Mutational analysis of an antibody Fv against a Micromonospora fibronectin type-III domain-containing protein

The target is a fibronectin type-III domain-containing protein from Micromonospora.

Target sequence: MSLRDNRENIALRWTYPAGASGPVVLAGAPSGRQPNAFETLPAGTTSFLVHGLDRTNDYCFTVAVVWSADTVGRSRQVCTRRR

Starting Fv, with heavy (HC) and light (LC) chains each numbered sequentially: VH: EVQLVESGGGLVQPGGSLRLSCAASGFTFSDHWMNWVRQAPGKGLEWVGEIFNKKLGSTTHYAESVKGRFTISRDDSKNSLYLQMNSLKTEDTAVYYCARIEDIEDSFGDFSWSLDPWGQGTTVTVSS VL: DIVMTQTPLSLSVTPGQPASISCKSSQSLVNSNGKTDLNWVLQKPGQSPQRLIYEVSNRFSGVPDRFSGSGSGTDFTLKISRVEAEDVGVYYCMQTQFPHTFGQGTKLEIK

A model of the two together, with the target as the first chain:
């Protein structure tokens, strides 16, 4: 997963794995806090634009792709570097 | 072949308006982020602004030097990018290029960005 | 905004000799994914800018292997091992974090 901090918003991008068919789950939180799922996206989705975050805080994100009933692929965490 | 062709440049007085167009071909325009970059006579390159694809709401961002005066838009059905320039100043005199953001994915699924291709440019002269 | 500083601003080189261009950023170009957001662009006389190198050191297709990029963090270098007449033009470093910014350019001439 890639992150671009546009100041007013944050662009997230990822690869949807070949062979996956499930939804995409975005999780995030302020740096140092437990991430919470905040968005579920249709299968095949590869980008999302995050709005409304506090400009003075760092945030960390992960993306998870549901492959099958019991199989989930997770990205590594990516964080803003505002500080 | 991937091509970008700018048009709509010309001579305009300070305070005037002008609309530039960028015609795209050879790629899926609707999937790409697009940029405007300008070059004043005898000077270097300056980023003007960008527009995201429709999936990201066609969100725009601008350099501070043009914010509030310039508006970037796109028409995906016509494979066209636009720059509406209002309240033009003499320092806006430049050749204006459109450029595509190309995403270069590595083998780990991480992305690098570059501007490729660039158009041929269209000249805007703001003069009394 | 990230300020990109190139040195020298002008360079005159005998054909077949090496050339080296420095680019320094006012802050680290390492992004959240560990990639470095530094590109090089060439503008030949009378032409629009064209791609040269992405992510510090990767040549685009069609770029001769005499071009090489290096550096990390805030200090970057473009080298041409043997300058040819077709290499004449203005070289820009560009950072692709937000907002995008360019160096002032380095004009390469043949002596």

All structures and binding outcomes described here are computed predictions, not measurements.

Step 1. HC F52L is combined with LC Q97R. HC Phe52, in CDR-H2, lies against target Arg4 and Leu49, while LC Gln97, in CDR-L3, has no stable target contact. The variant is predicted to bind better and becomes the parent sequence. HC Leu52 keeps the contact with target Leu49, and LC Arg97 hydrogen-bonds to the backbone of target Arg81. An aliphatic side chain appears sufficient beside the target leucine, although either mutation could account for the gain.

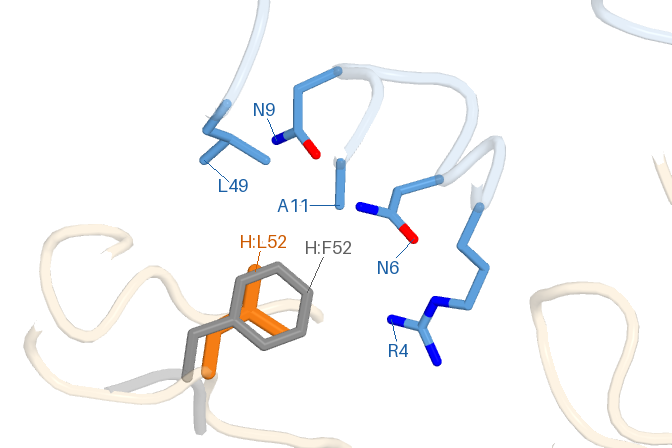
HC F52L is shown with target Arg4, Ala11 and Leu49, with the old side chain in gray, the new one in orange and target residues in blue. In every panel, a dashed line is a polar contact in that particular model; some don't hold up in repeat predictions, and the text doesn't count them.

Step 2. LC R97Y/F98K replaces the arginine bonded to target Arg81 and a neighboring phenylalanine that rests on target Arg4 and Asn6. Predicted binding is reduced, and the parent sequence is retained. LC Tyr97 hydrogen-bonds to target Arg81, whereas LC Lys98 contacts target Asp5 instead. Exchanging an aromatic ring for a positive charge near target arginines may be unfavorable.

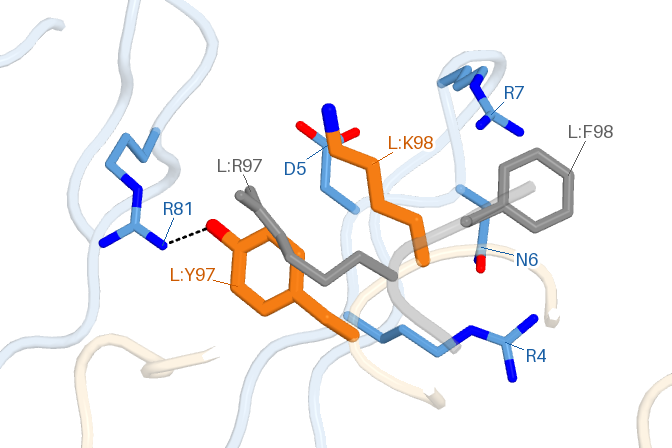
LC R97Y/F98K is shown with target Arg4, Asp5, Asn6, Arg7 and Arg81.

Step 3. HC E50Y and LC N33Q alter two polar sites. HC Glu50 (CDR-H2) forms a salt bridge with target Arg4, and LC Asn33 (CDR-L1) touches target Ser2 and hydrogen-bonds to the backbone of target Leu3. The variant scores far below the parent sequence and is discarded. It cannot be placed reliably on the target, so its contacts are unknown. Removal of the acidic partner of target Arg4 is one plausible cause.

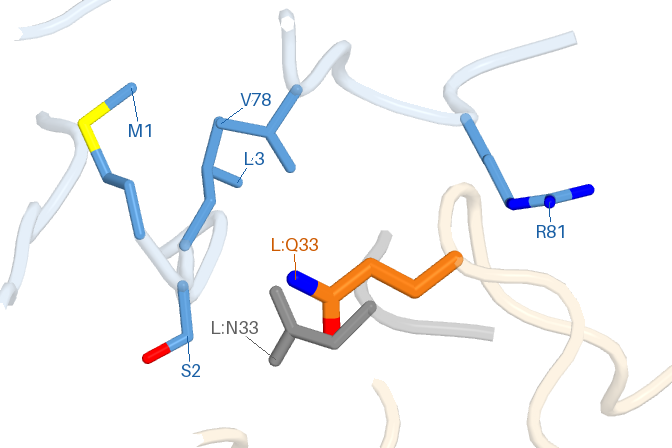
LC N33Q is superimposed on the parent pose beside target Met1, Ser2 and Leu3.

Step 4. The mutations are HC H32Y/D103Q and LC N31Q/H100Y. HC His32 (CDR-H1) has no persistent target contact, and HC Asp103 (CDR-H3) forms a salt bridge with target Arg13. The backbone of LC Asn31 (CDR-L1) bonds to target Arg81, and LC His100 (CDR-L3) grazes target Arg4. The set is predicted to improve binding and is carried forward. LC Tyr100 now hydrogen-bonds to target Arg4 and HC Gln103 to target Arg13, while LC Gln31 makes only marginal contact and HC Tyr32 no lasting one. The longer reach of LC Tyr100 may contribute, as may added hydrogen bonds from CDR-H3 to target Met1, Ser2 and Thr15.

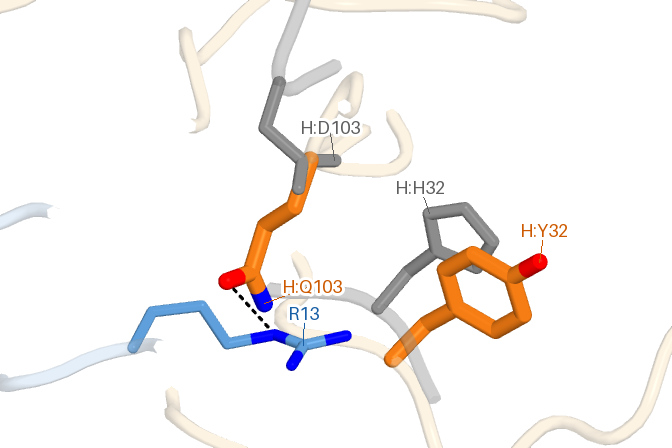
HC H32Y/D103Q is shown with target Arg13.

Step 5. HC W33D/F111W changes two aromatic residues. HC Trp33 (CDR-H1) lies against target Arg4 and Ala11. HC Phe111 (CDR-H3) contacts target Arg13 and Trp14 and bonds through its backbone to target Ser2. The pair is predicted to be strongly deleterious and is not kept. HC Asp33 forms salt bridges with target Arg4 and Arg13, HC Trp111 shifts to target Ser2, Leu3 and Val78, and CDR-H3 loses hydrogen bonds to target Arg13 and Thr15. The new charge pairs apparently cannot offset the disturbed aromatic packing.

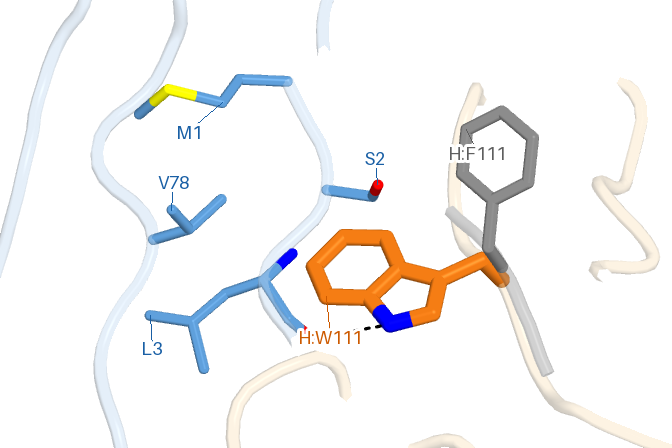
HC F111W is shown with target Ser2, Leu3 and Val78, with the parent overlaid on the new pose.

Step 6. HC E50D/I101E shortens the acid paired with target Arg4 and replaces a CDR-H3 isoleucine that has no stable target contact. The variant scores above the parent sequence and replaces it. HC Asp50 preserves the salt bridge, HC Glu101 lightly touches target Arg4, and LC Tyr100 gains packing against the same arginine. A more acidic, better-fitting pocket for this residue is a reasonable explanation, but the two mutations are not separated.

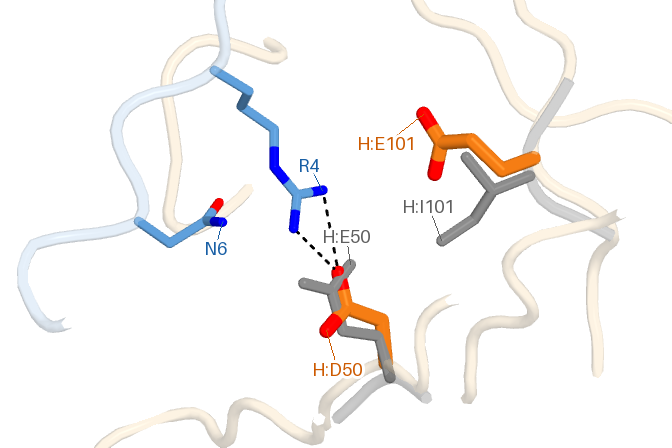
HC E50D/I101E is shown with target Arg4 and Asn6.

Step 7. HC L56W is paired with LC R97D. HC Leu56 (CDR-H2) rests on target Ser47 and Phe48, and LC Arg97 bonds to the backbone of target Arg81. This variant is predicted to bind worse and is dropped. HC Trp56 spreads further, onto target Ala11, Leu12 and Leu49, and LC Asp97 forms a salt bridge with target Arg81. However, HC Leu52 loses target Leu49 and HC Gly109 loses its bond to target Met1, suggesting that the new contacts displace useful ones.

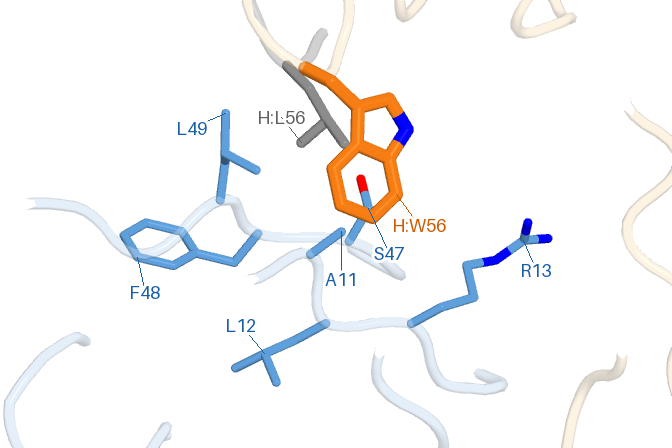
HC L56W is shown with target Ala11, Leu12, Ser47, Phe48 and Leu49.

Step 8. HC W33F/W113Y accompanies LC Q31S/R97K. HC Trp33 contacts target Arg4 and Ala11, and HC Trp113 (CDR-H3) covers target Ser2, Leu3 and Arg4. LC Gln31 brushes target Ser2, Leu3 and Arg81, and LC Arg97 bonds to the last of these. The combination is predicted to impair binding, so the parent sequence stands. Both smaller rings engage target Arg13, but HC Phe33 gives up target Ala11 and HC Tyr113 gives up target Leu3 and Arg4. Neither new LC residue holds a contact. Lost tryptophan surface may outweigh the salt bridges that HC Glu101 gains.

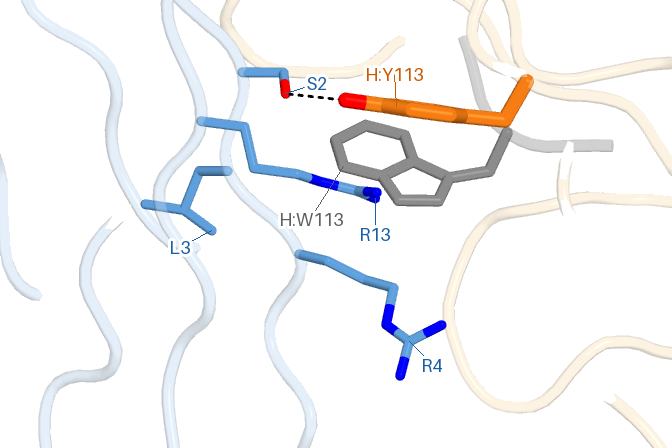
HC W113Y is shown with target Ser2, Leu3, Arg4 and Arg13.

Step 9. HC S30K and LC R97S replace, respectively, a CDR-H1 serine without a stable target contact and the arginine bonded to target Arg81. Predicted binding is essentially unchanged, and neither mutation is adopted. HC Lys30 finds no lasting partner, and LC Ser97 only grazes target Asp5. The hydrogen bond from LC Arg97 therefore seems dispensable.

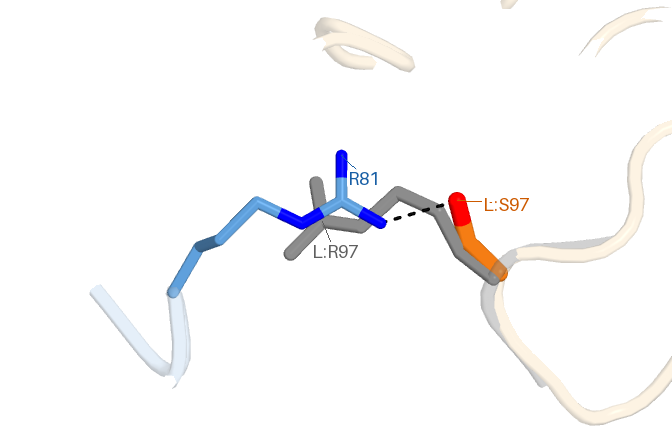
LC R97S is shown with target Arg81.

Step 10. HC L56I is introduced with LC S32D/N33D/T96V. HC Leu56 contacts target Ser47 and Phe48, and LC Thr96 (CDR-L3) brushes target Arg4. In CDR-L1, LC Ser32 bonds to the backbone of target Cys79, while LC Asn33 bonds to target Met1 and Ser2 and touches target Val78. Predicted binding is greatly reduced, and the set is rejected. HC Ile56 and LC Asp32 keep the earlier contacts, but LC Val96 has none, and LC Asp33 only skims target Arg76. Loss of the LC Asn33 amide is a likely contributor, since aspartate cannot donate a side-chain hydrogen bond to a backbone carbonyl.

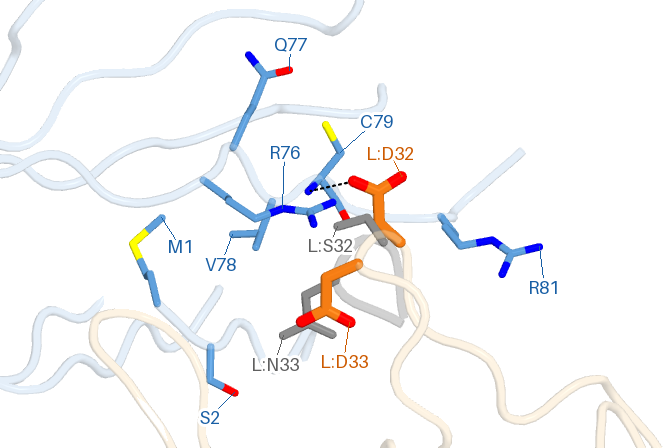
LC S32D/N33D is shown with target Met1, Ser2, Arg76, Val78 and Cys79.

Step 11. HC G109V is combined with LC S28Q. HC Gly109 (CDR-H3) shares a backbone-to-backbone hydrogen bond with target Met1, and LC Ser28 (CDR-L1) has no persistent contact. The pair is predicted to be neutral, and the parent sequence is kept. HC Val109 retains the bond, and the backbone of LC Gln28 bonds to target Arg81. Both interactions use the main chain, which may explain why the new side chains are tolerated.

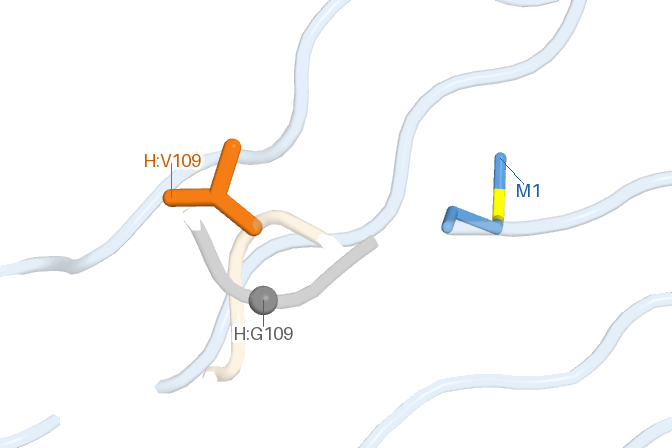
HC G109V is shown with target Met1, with the parent overlaid on the new pose.

Step 12. HC D110E/F111Y modifies adjacent CDR-H3 residues. HC Asp110 bonds to the backbone of target Met1, and HC Phe111 engages target Ser2, Arg13 and Trp14. The variant is predicted to bind far worse and is not retained. HC Glu110 instead forms a salt bridge with target Arg76, while HC Tyr111 lies on target Met1 and Ser2 and bonds to target Thr15. Although chemically conservative, the mutations appear to draw the loop out of its packing against target Arg13 and Trp14.

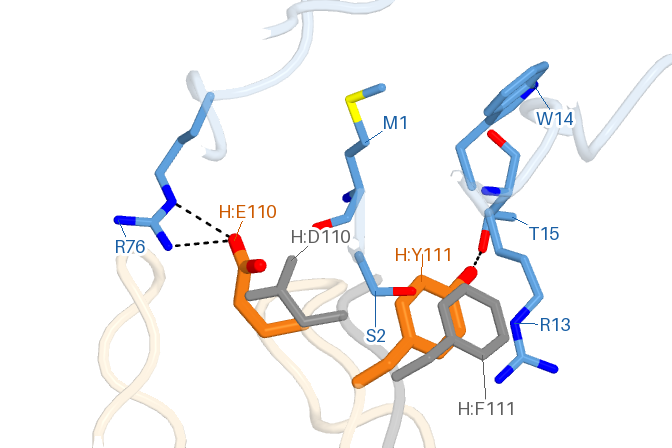
HC D110E/F111Y is shown with target Met1, Ser2, Arg13, Trp14, Thr15 and Arg76.

Step 13. HC F111T removes the ring that rests on target Arg13 and Trp14, and LC S32W enlarges the residue bonded to target Cys79. The variant scores below the parent sequence and is set aside. HC Thr111 makes only slight contact with target Ser2, and HC Glu105 loses target Thr15. LC Trp32 covers target Gln77, Val78 and Cys79 but lacks the hydrogen bond. The added packing probably does not compensate for these losses.

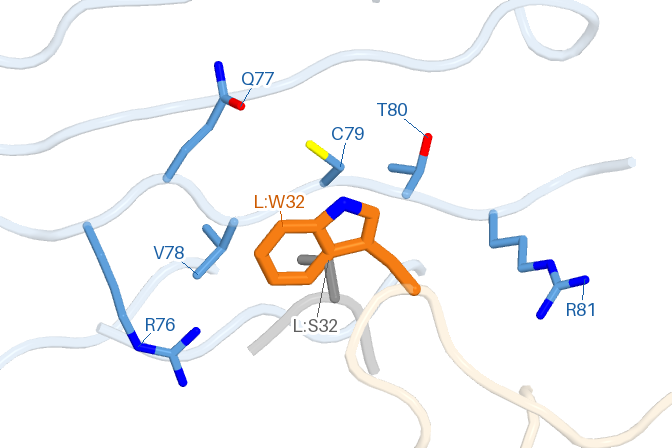
LC S32W is shown with target Gln77, Val78 and Cys79.

Step 14. HC D50E/E105S/F111W is joined by LC F98D. HC Asp50 pairs with target Arg4, HC Glu105 (CDR-H3) bonds to target Thr15, and HC Phe111 engages target Ser2, Arg13 and Trp14. LC Phe98 lies against target Arg4, Asn6 and Arg7. The mutations are predicted to impair binding severely, and none is kept. No reliable complex is obtained, so contacts cannot explain the result, although both phenylalanines are also replaced in earlier unfavorable steps.

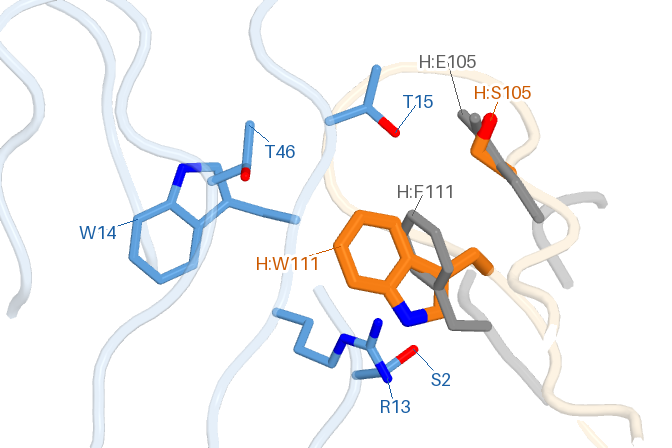
HC E105S/F111W is shown with target Ser2, Arg13, Trp14 and Thr15.

Step 15. HC Q103E and LC R97K replace residues that hydrogen-bond to target Arg13 and the backbone of target Arg81, respectively. The variant scores about level with the parent sequence, which is retained. HC Glu103 forms a salt bridge with target Arg13, and LC Lys97 loosely contacts target Arg4, Asp5 and Arg81. Unless the two effects cancel, a charge at HC position 103 seems to offer little over a neutral hydrogen bond.

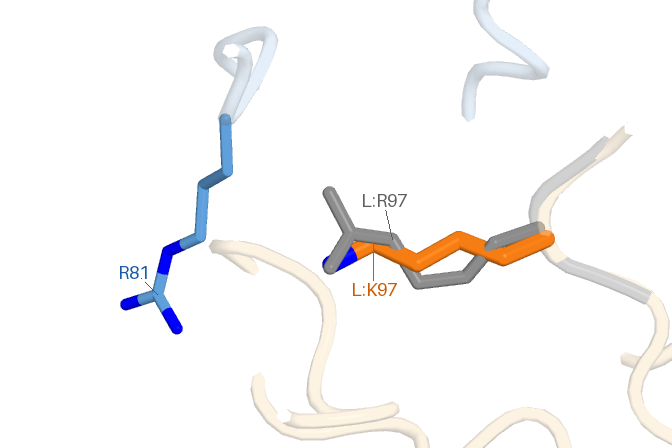
LC R97K is shown with target Arg81.

The best design is the product of step 6 and carries HC H32Y/E50D/F52L/I101E/D103Q and LC N31Q/Q97R/H100Y, accumulated in steps 1, 4 and 6. It is predicted to bind far better than the starting Fv, and its interface is modelled with confidence.

Final sequence: VH: EVQLVESGGGLVQPGGSLRLSCAASGFTFSDYWMNWVRQAPGKGLEWVGDILNKKLGSTTHYAESVKGRFTISRDDSKNSLYLQMNSLKTEDTAVYYCAREEQIEDSFGDFSWSLDPWGQGTTVTVSS VL: DIVMTQTPLSLSVTPGQPASISCKSSQSLVQSNGKTDLNWVLQKPGQSPQRLIYEVSNRFSGVPDRFSGSGSGTDFTLKISRVEAEDVGVYYCMQTRFPYTFGQGTKLEIK

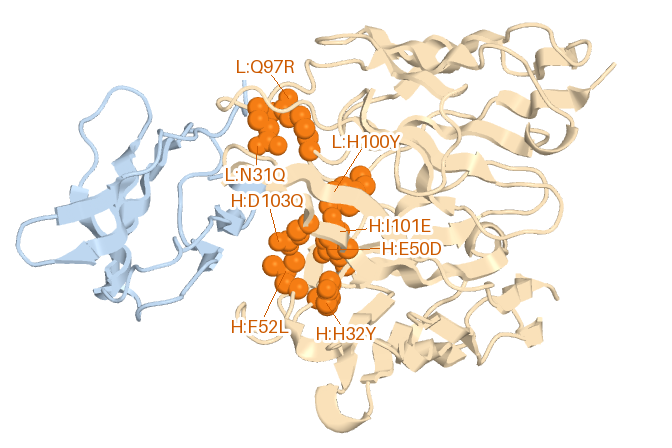
The final complex is shown with the target in pale blue, the Fv in pale orange and side chains that differ from the start as orange spheres.

The predictions favor an acidic and aromatic pocket around target Arg4, formed by HC Asp50, HC Trp33, HC Trp113, LC Phe98 and LC Tyr100, with HC Glu101 nearby. They also favor phenylalanine at HC position 111, against target Arg13 and Trp14, and leucines at HC positions 52 and 56, along the target strand from Ser47 to Leu49. Short polar side chains suit the accessible target backbone: HC Asp110 and LC Asn33 at target Met1, and LC Ser32 at target Cys79. HC Glu105 supplies a hydrogen bond to target Thr15, and either glutamine or glutamate at HC position 103 serves target Arg13. HC positions 30 and 109 and LC positions 28 and 97 appear more permissive.

The predictions disfavor every variant that replaces HC Phe111, HC Trp33, HC Trp113, LC Asn33 or LC Phe98, or removes the acid at HC position 50, although these mutations always occur with others and their individual costs are inferred. Extra salt bridges and larger rings are not predicted to help when they come at the expense of the existing aromatic packing and hydrogen bonds to the target backbone.